Q: What is the target, and where is the site?

A: It is NusB, a transcription antitermination protein from Xanthomonas campestris pv. campestris. The site is mostly helical, with both hydrophobic and polar side chains. Structures and outcomes here are all computed, with no measured affinity behind them.

Q: The target sequence is: MSKPGGHARHGRRDGIDPVLRSRARRRALQAVYAWQIAGGFAKQVIAQFAHEQAHEVADLAYFESLVEGVLSNRSELDTALTPYLDRGVEEVDAIERAVLRLAAYELLYRQDVPYRVVINEAIETAKRFGSEHGHTYVNGVLDRAAVEWRKMESGASGA

The starting design, an 82-residue minibinder, is: MKITPENIEEIEKELRKEAKERIKNEEDLKELLQAVAIFMSGLLDFLFDPKQRKNRKRYKKRMKKFDKIAKEIARRLKEQEQ

The two are predicted to dock like this:
């Protein structure tokens, strides 16, 4: 009979837990969505959404970086997205708009996250929260944008 | 006051009524818009909850309704800036 103490999980990667990051993205979506509605400064929005239902967001640093990044770079993100949209950014449904802004931030500013991870997470979020066909729209926009924004990653793999 | 699965439609009705009526000044409209945002974020929490899976269509429909209310409030705020 033994009680191992301090035992770490097998196969744990370099301090990045994909489940915790996925949860942080979902909470960041809520923050960005609320901000699209009512505005506010990044610090205030972060404080409002730093907790999950009963507990803190598990990957708080990633959550904060996402919210700060989207809110501080709204102008740049919208400008970068515009060529790939079939309408103005503000004419995109609010959930899909928040998903696109968040994904655009990760694609442009978080080069440490593989672009396929960003796109897959955005599609899953749009399926869960968005309109019936929103995930298809999101996928089309981000696939085209990633070719341009992650040219080294996508083009290098082809060479 | 917290939004719950049982009071969503009631809250929507009250917010729609307030967005169309009697709120005259910029500060009251900003407070109302913040309230709408808080209720919508609470509704997204329900979409994260696996126990609410059977209600996803209902919640998505309510999100669209709240969004319309928020847009009306935002429109009124711009008019008052004139």
């Amino acid at each position: 009979m033994s009680k191992p103490g301090g035992h770490a999980r097998h196969g744990r990667r370099d301090g990045i837990d994909p489940v915790l990051r996925s949860r942080a993205r979902r909470r960041a979506l809520q923050a960005v969505y609320a901000w699209q509605i009512a505005g506010g400064f990044a610090k205030q929005v972060i404080a409002q959404f730093a907790h999950e239902q009963a507990h803190e967001v598990a990957d708080l640093a990633y959550f904060e970086s996402l919210v700060e990044g989207v809110l501080s770079n709204r102008s740049e993100l919208d400008t970068a997205l515009t060529p790939y949209l079939d309408r103005g950014v503000e004419e995109v449904d609010a959930i899909e708009r928040a998903v696109l802004r968040l994904a655009a931030y990760e694609l442009l500013y978080r080069q440490d996250v593989p672009y396929r991870v960003v796109i897959n997470e955005a599609i899953e979020t749009a399926k869960r929260f968005g309109s019936e066909h929103g995930h298809t729209y999101v996928n089309g926009v981000l696939d085209r944008a990633a070719v341009e924004w992650r040219k080294m990653e996508s083009g290098a793999s082809g060479a | 006051m917290k939004i719950t699965p049982e009071n969503i439609e009631e809250i929507e009705k009250e917010l729609r009524k307030e967005a169309k009526e009697r709120i005259k000044n910029e500060e009251d409209l900003k407070e109302l818009l913040q309230a709408v945002a808080i209720f919508m974020s609470g509704l997204l929490d329900f979409l994260f909850d696996p126990k609410q899976r059977k209600n996803r269509k209902r919640y998505k429909k309510r999100m669209k309704k709240f969004d319309k209310i928020a847009k009306e409030i935002a429109r009124r705020l711009k008019e008052q800036e004139q």

How do they meet?

A: The binder's second helix lies along the target's Arg26 to Ala38 stretch and reaches Phe129, while its third helix approaches Tyr33 and Arg128 to Gly130. This design is the first template, the running best against which each round is compared.

Q: What does L33R+L44N+D45E do?

A: It gives a far poorer predicted binder, with no reliable pose. In the template, Leu33 rests on the target's Ile37 and Ala38, Leu44 on Gln30, Tyr33 and Phe129, and Asp45 forms a salt bridge with Arg27. Making both leucines polar probably costs hydrophobic packing, though the changes cannot be separated.

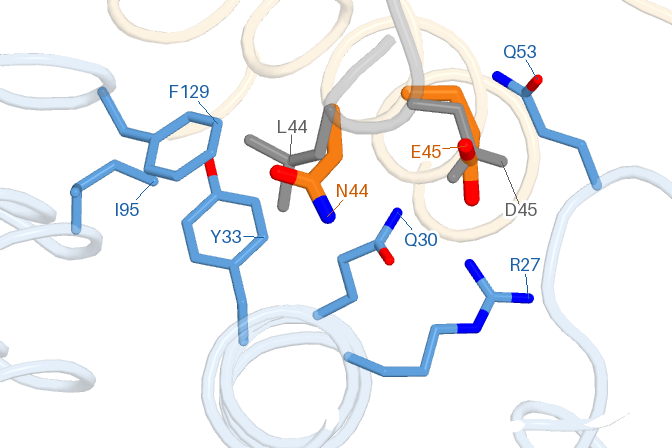
L44N and D45E overlaid on the template's pose near target Arg27, Gln30, Tyr33 and Phe129, with old side chains gray, new ones orange and target residues blue. Dashes in these pictures mark polar contacts in a single prediction; the text goes by what most predictions agree on, which may be fewer bonds.

Q: And I38L+K60F?

A: The result is a poorer predicted binder. Binder position 38 only grazes the target either way. Lys60 hydrogen-bonds to the target backbone at Arg128 and Gly130, whereas phenylalanine just lies against Phe129, Gly130 and Ser131. Losing that donor may be the cost.

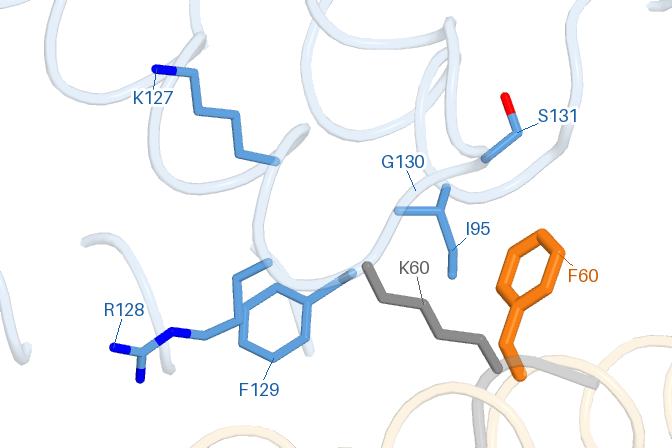
K60F beside target Arg128, Phe129, Gly130 and Ser131.

Q: How does S41R+L47K+R56T fare?

A: This is a much poorer predicted binder, and its placement is uncertain. The binder's small Ser41 sits against the target's Gln30 and Phe49, where arginine may not fit, and lysine replaces the leucine covering Phe129. Any relief from removing binder Arg56, close to the like-charged target Arg128, is not enough.

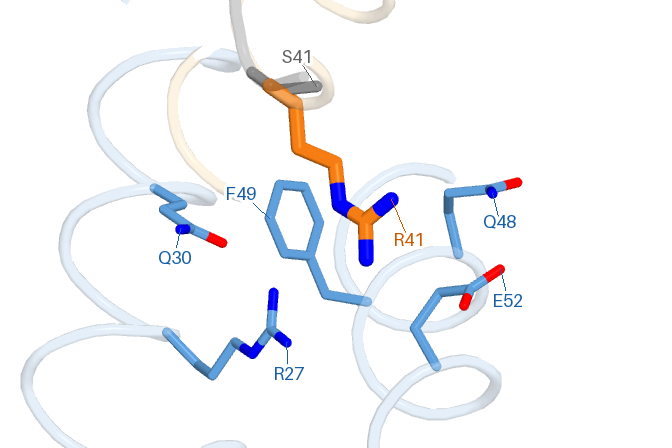
S41R near target Gln30, Gln48 and Phe49.

Q: What about F48M+A70F?

A: The pair makes a far poorer predicted binder, without a dependable pose. The binder's Phe48 lies against the target's Arg26 and Phe129, and flexible methionine may replace that flat ring badly. Ala70 just brushes the target's Ile37, so a ring there could also crowd the interface.

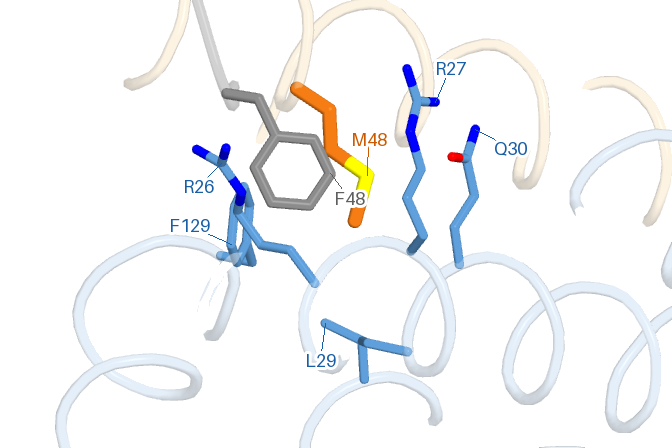
F48M near target Arg26 and Phe129.

Q: What happens with D45M+A70Y?

A: A poorer predicted binder results, again with no clear placement. Methionine cannot reproduce Asp45's salt bridge to the target's Arg27 or its hydrogen bond to Gln30. Binder position 70 also gains a ring again, so either change could be responsible.

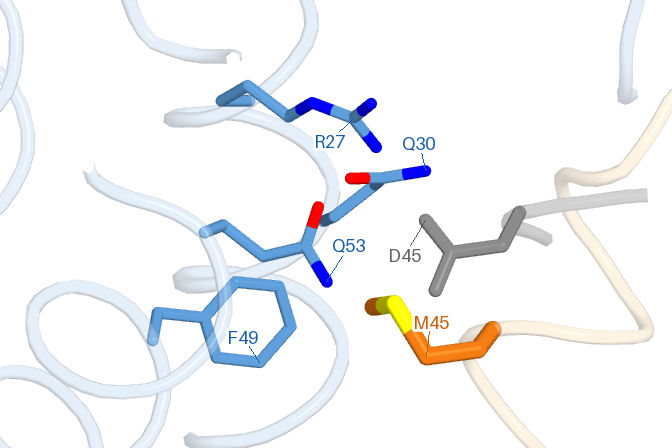
D45M near target Arg27 and Gln30.

Q: And L33V+M40I?

A: It is a poorer predicted binder whose pose is unresolved. The template's Leu33 and Met40 flank the target's Ile37, with Met40 also touching Tyr33. Both replacements stay hydrophobic but branch close to the backbone, which may reduce reach and suit a helix less well.

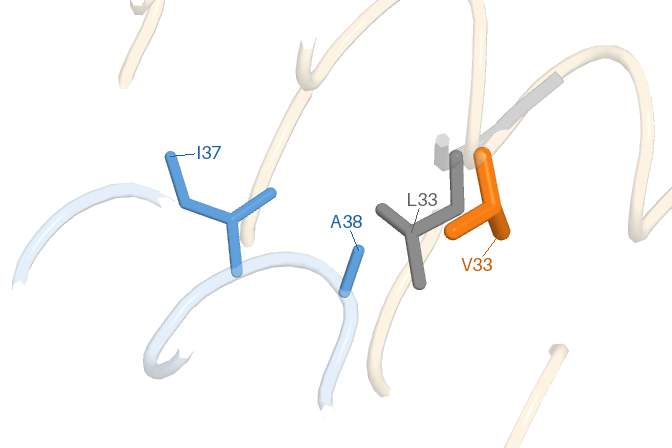
L33V overlaid on the template's pose beside target Ile37 and Ala38.

Q: What does L44R do alone?

A: It yields a far poorer predicted binder, with no trustworthy pose. The binder's Leu44 nestles among the target's Gln30, Tyr33 and Phe129. That spot seems to need a hydrophobic side chain of leucine's shape, and a long, charged one fits neither requirement.

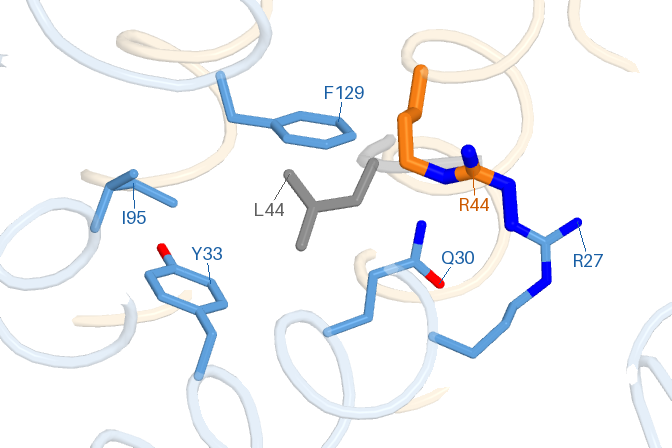
L44R among target Gln30, Tyr33, Ile95 and Phe129.

Q: How about L33F+R56V?

A: This makes a poorer predicted binder that cannot be placed with confidence. Phenylalanine may fit the target's Ile37 and Ala38 less well than leucine does. Valine removes a like charge near the target's Arg128, but also Arg56's reach, and neither effect is isolated.

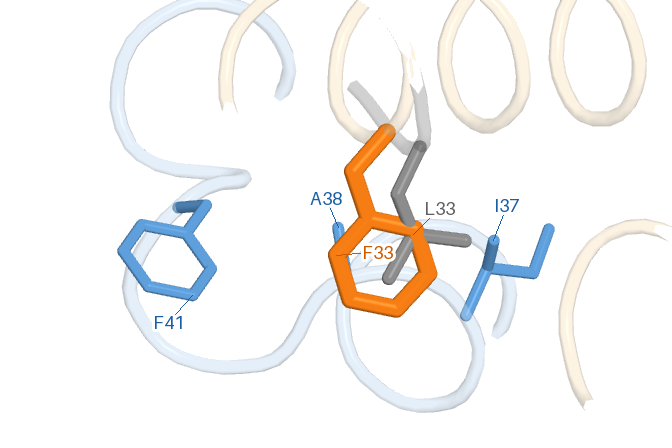
L33F near target Ile37, Ala38 and Phe41.

Q: And L33V by itself?

A: It is a poorer predicted binder. Valine still touches the target's Ile37 and Ala38, so the contacts alone do not explain the loss. Taken with the other variants here, it suggests that leucine's particular shape matters.

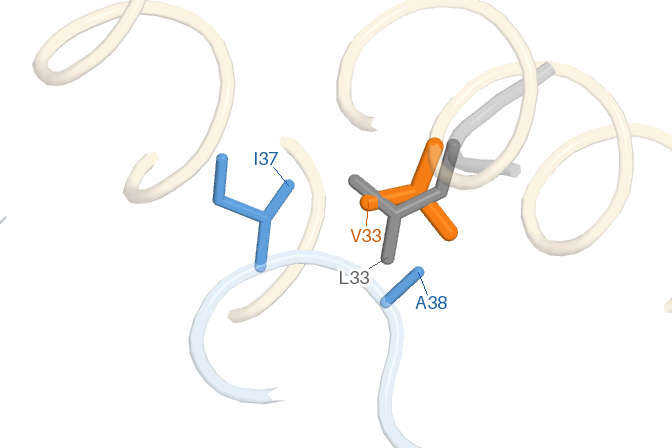
L33V beside target Ile37 and Ala38.

Q: What comes of Q34K?

A: A better predicted binder, which becomes the template. Both glutamine and lysine only skim the target's Ala38, so the contacts offer no reason for the gain.

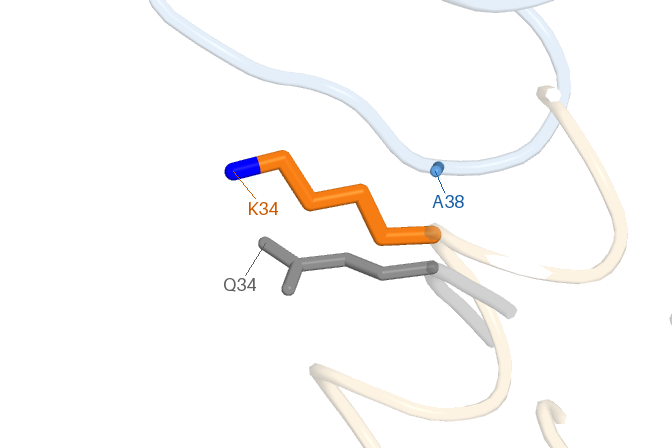
Q34K beside target Ala38.

Q: What about S41A+P50E?

A: Together they give a better predicted binder, and both join Lys34 in the template. Ala41 loses serine's hydrogen bond to the backbone of the target's Gln30, but keeps its own backbone bond to that residue and the packing on Gln30 and Phe49. Alanine is small and favors helices. In a binder loop, Glu50 forms a salt bridge with the target's Arg128, where proline has no lasting contact. Either change could be helping.

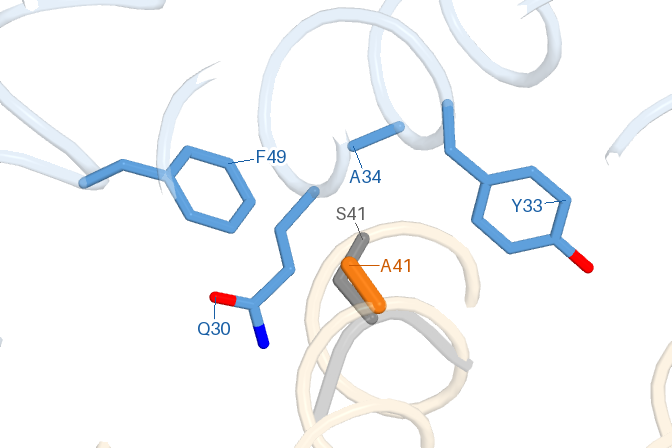
S41A near target Gln30, Ala34 and Phe49.

Q: How does K61R+D67E turn out?

A: It is a poorer predicted binder. Binder position 61 makes no consistent contact before or after. The longer Glu67 gains a hydrogen bond to the target's Tyr33, and binder Lys34 gains one to Gln44. These contacts do not account for the decline.

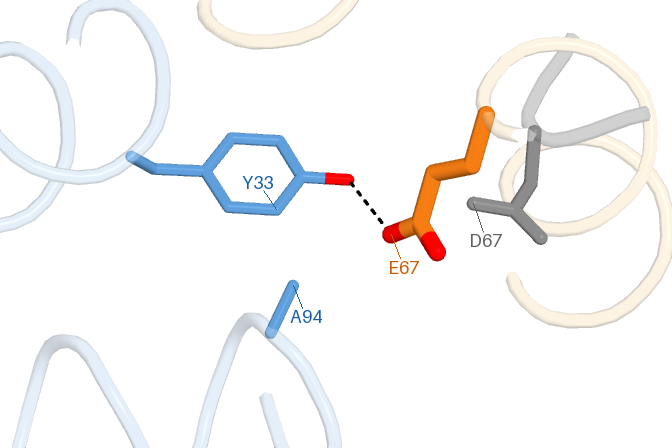
D67E near target Tyr33 and Ala94.

Q: And G42R+L44F?

A: That gives a far poorer predicted binder. The binder's Gly42 hardly meets the target, while Arg42 lies on Phe49 and forms a salt bridge with Glu52. Phe44 reaches the target's Leu29 but loses leucine's contact with Phe129. Binder Ala37 and Ala41 also stop packing on Ala34 and Gln30, respectively, suggesting that the added bulk unseats the helix.

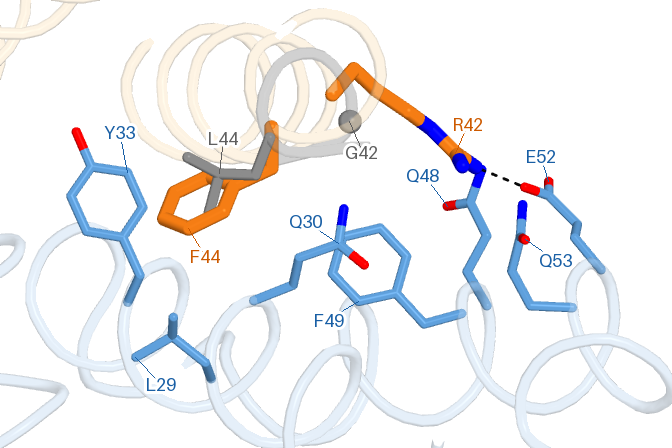
G42R and L44F near target Leu29, Gln30, Tyr33, Phe49 and Glu52.

Q: What does G42R do without L44F?

A: It is a poorer predicted binder than the template, by a smaller margin. Arg42 still pairs with the target's Glu52, and binder Lys30 and Lys34 gain contact with Phe41, leaving the loss unexplained. The comparison suggests that L44F adds damage of its own in the previous round.

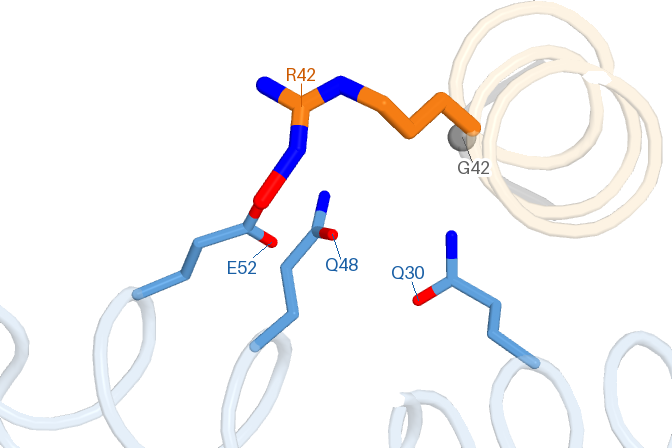
G42R near target Gln30, Gln48 and Glu52.

Q: What about I38D+M63I+D67E?

A: This is a better predicted binder, and all three changes carry forward. The binder's Ile38 merely rests on the target's Gln48, whereas Asp38 hydrogen-bonds to it, as Lys34 now does too. Ile63 gives up most of methionine's contact with the target's Tyr33, while Glu67 bonds to its hydroxyl. Binder Leu47 adds a backbone hydrogen bond to Arg128. Polar partners plausibly suit these edges, but no change can take sole credit, and D67E also appears in a poorer variant.

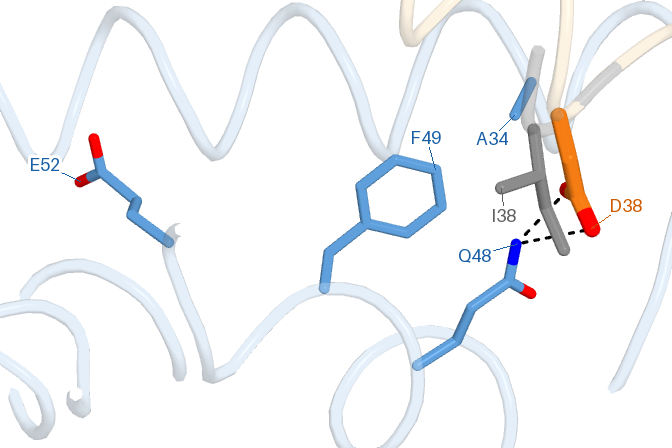
I38D near target Gln48, Phe49 and Glu52.

Q: Which design is best overall?

A: The one carrying Q34K+I38D+S41A+P50E+M63I+D67E, a far better predicted binder than the start, with a confidently modelled interface. Glu50's salt bridge is not among its final contacts. Its sequence is: MKITPENIEEIEKELRKEAKERIKNEEDLKELLKAVADFMAGLLDFLFDEKQRKNRKRYKKRIKKFEKIAKEIARRLKEQEQ

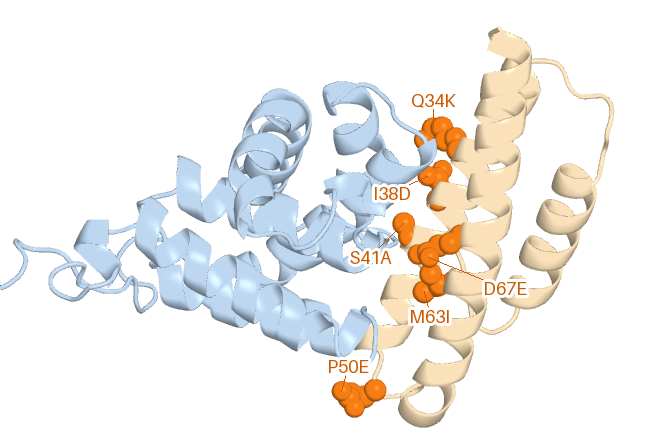
The final complex, with the target pale blue, the binder pale orange and side chains that differ from the start as orange spheres.

Q: So what does this target want from a binder?

A: The predictions favor a hydrophobic stripe along the second helix: Leu33, Ala37 and Met40 around the target's Ile37, Leu44 between Tyr33 and Phe129, and Leu47 and Phe48 on Phe129. Single changes support Leu33 and Leu44 directly, while the evidence for the others comes from contacts or combined changes. Binder positions 41 and 42 appear best kept small.

Around that stripe, they favor matched polar groups: binder Asp45 for the target's Arg27 and Gln30, Lys60 for the backbone at Arg128 and Gly130, Lys34 and Asp38 for Gln48, and more tentatively Glu67 for Tyr33.

They disfavor charge or extra bulk at binder position 44, valine at 33, arginine at 42 and, less certainly, rings at 70. A new salt bridge or hydrogen bond does not by itself make a better predicted binder.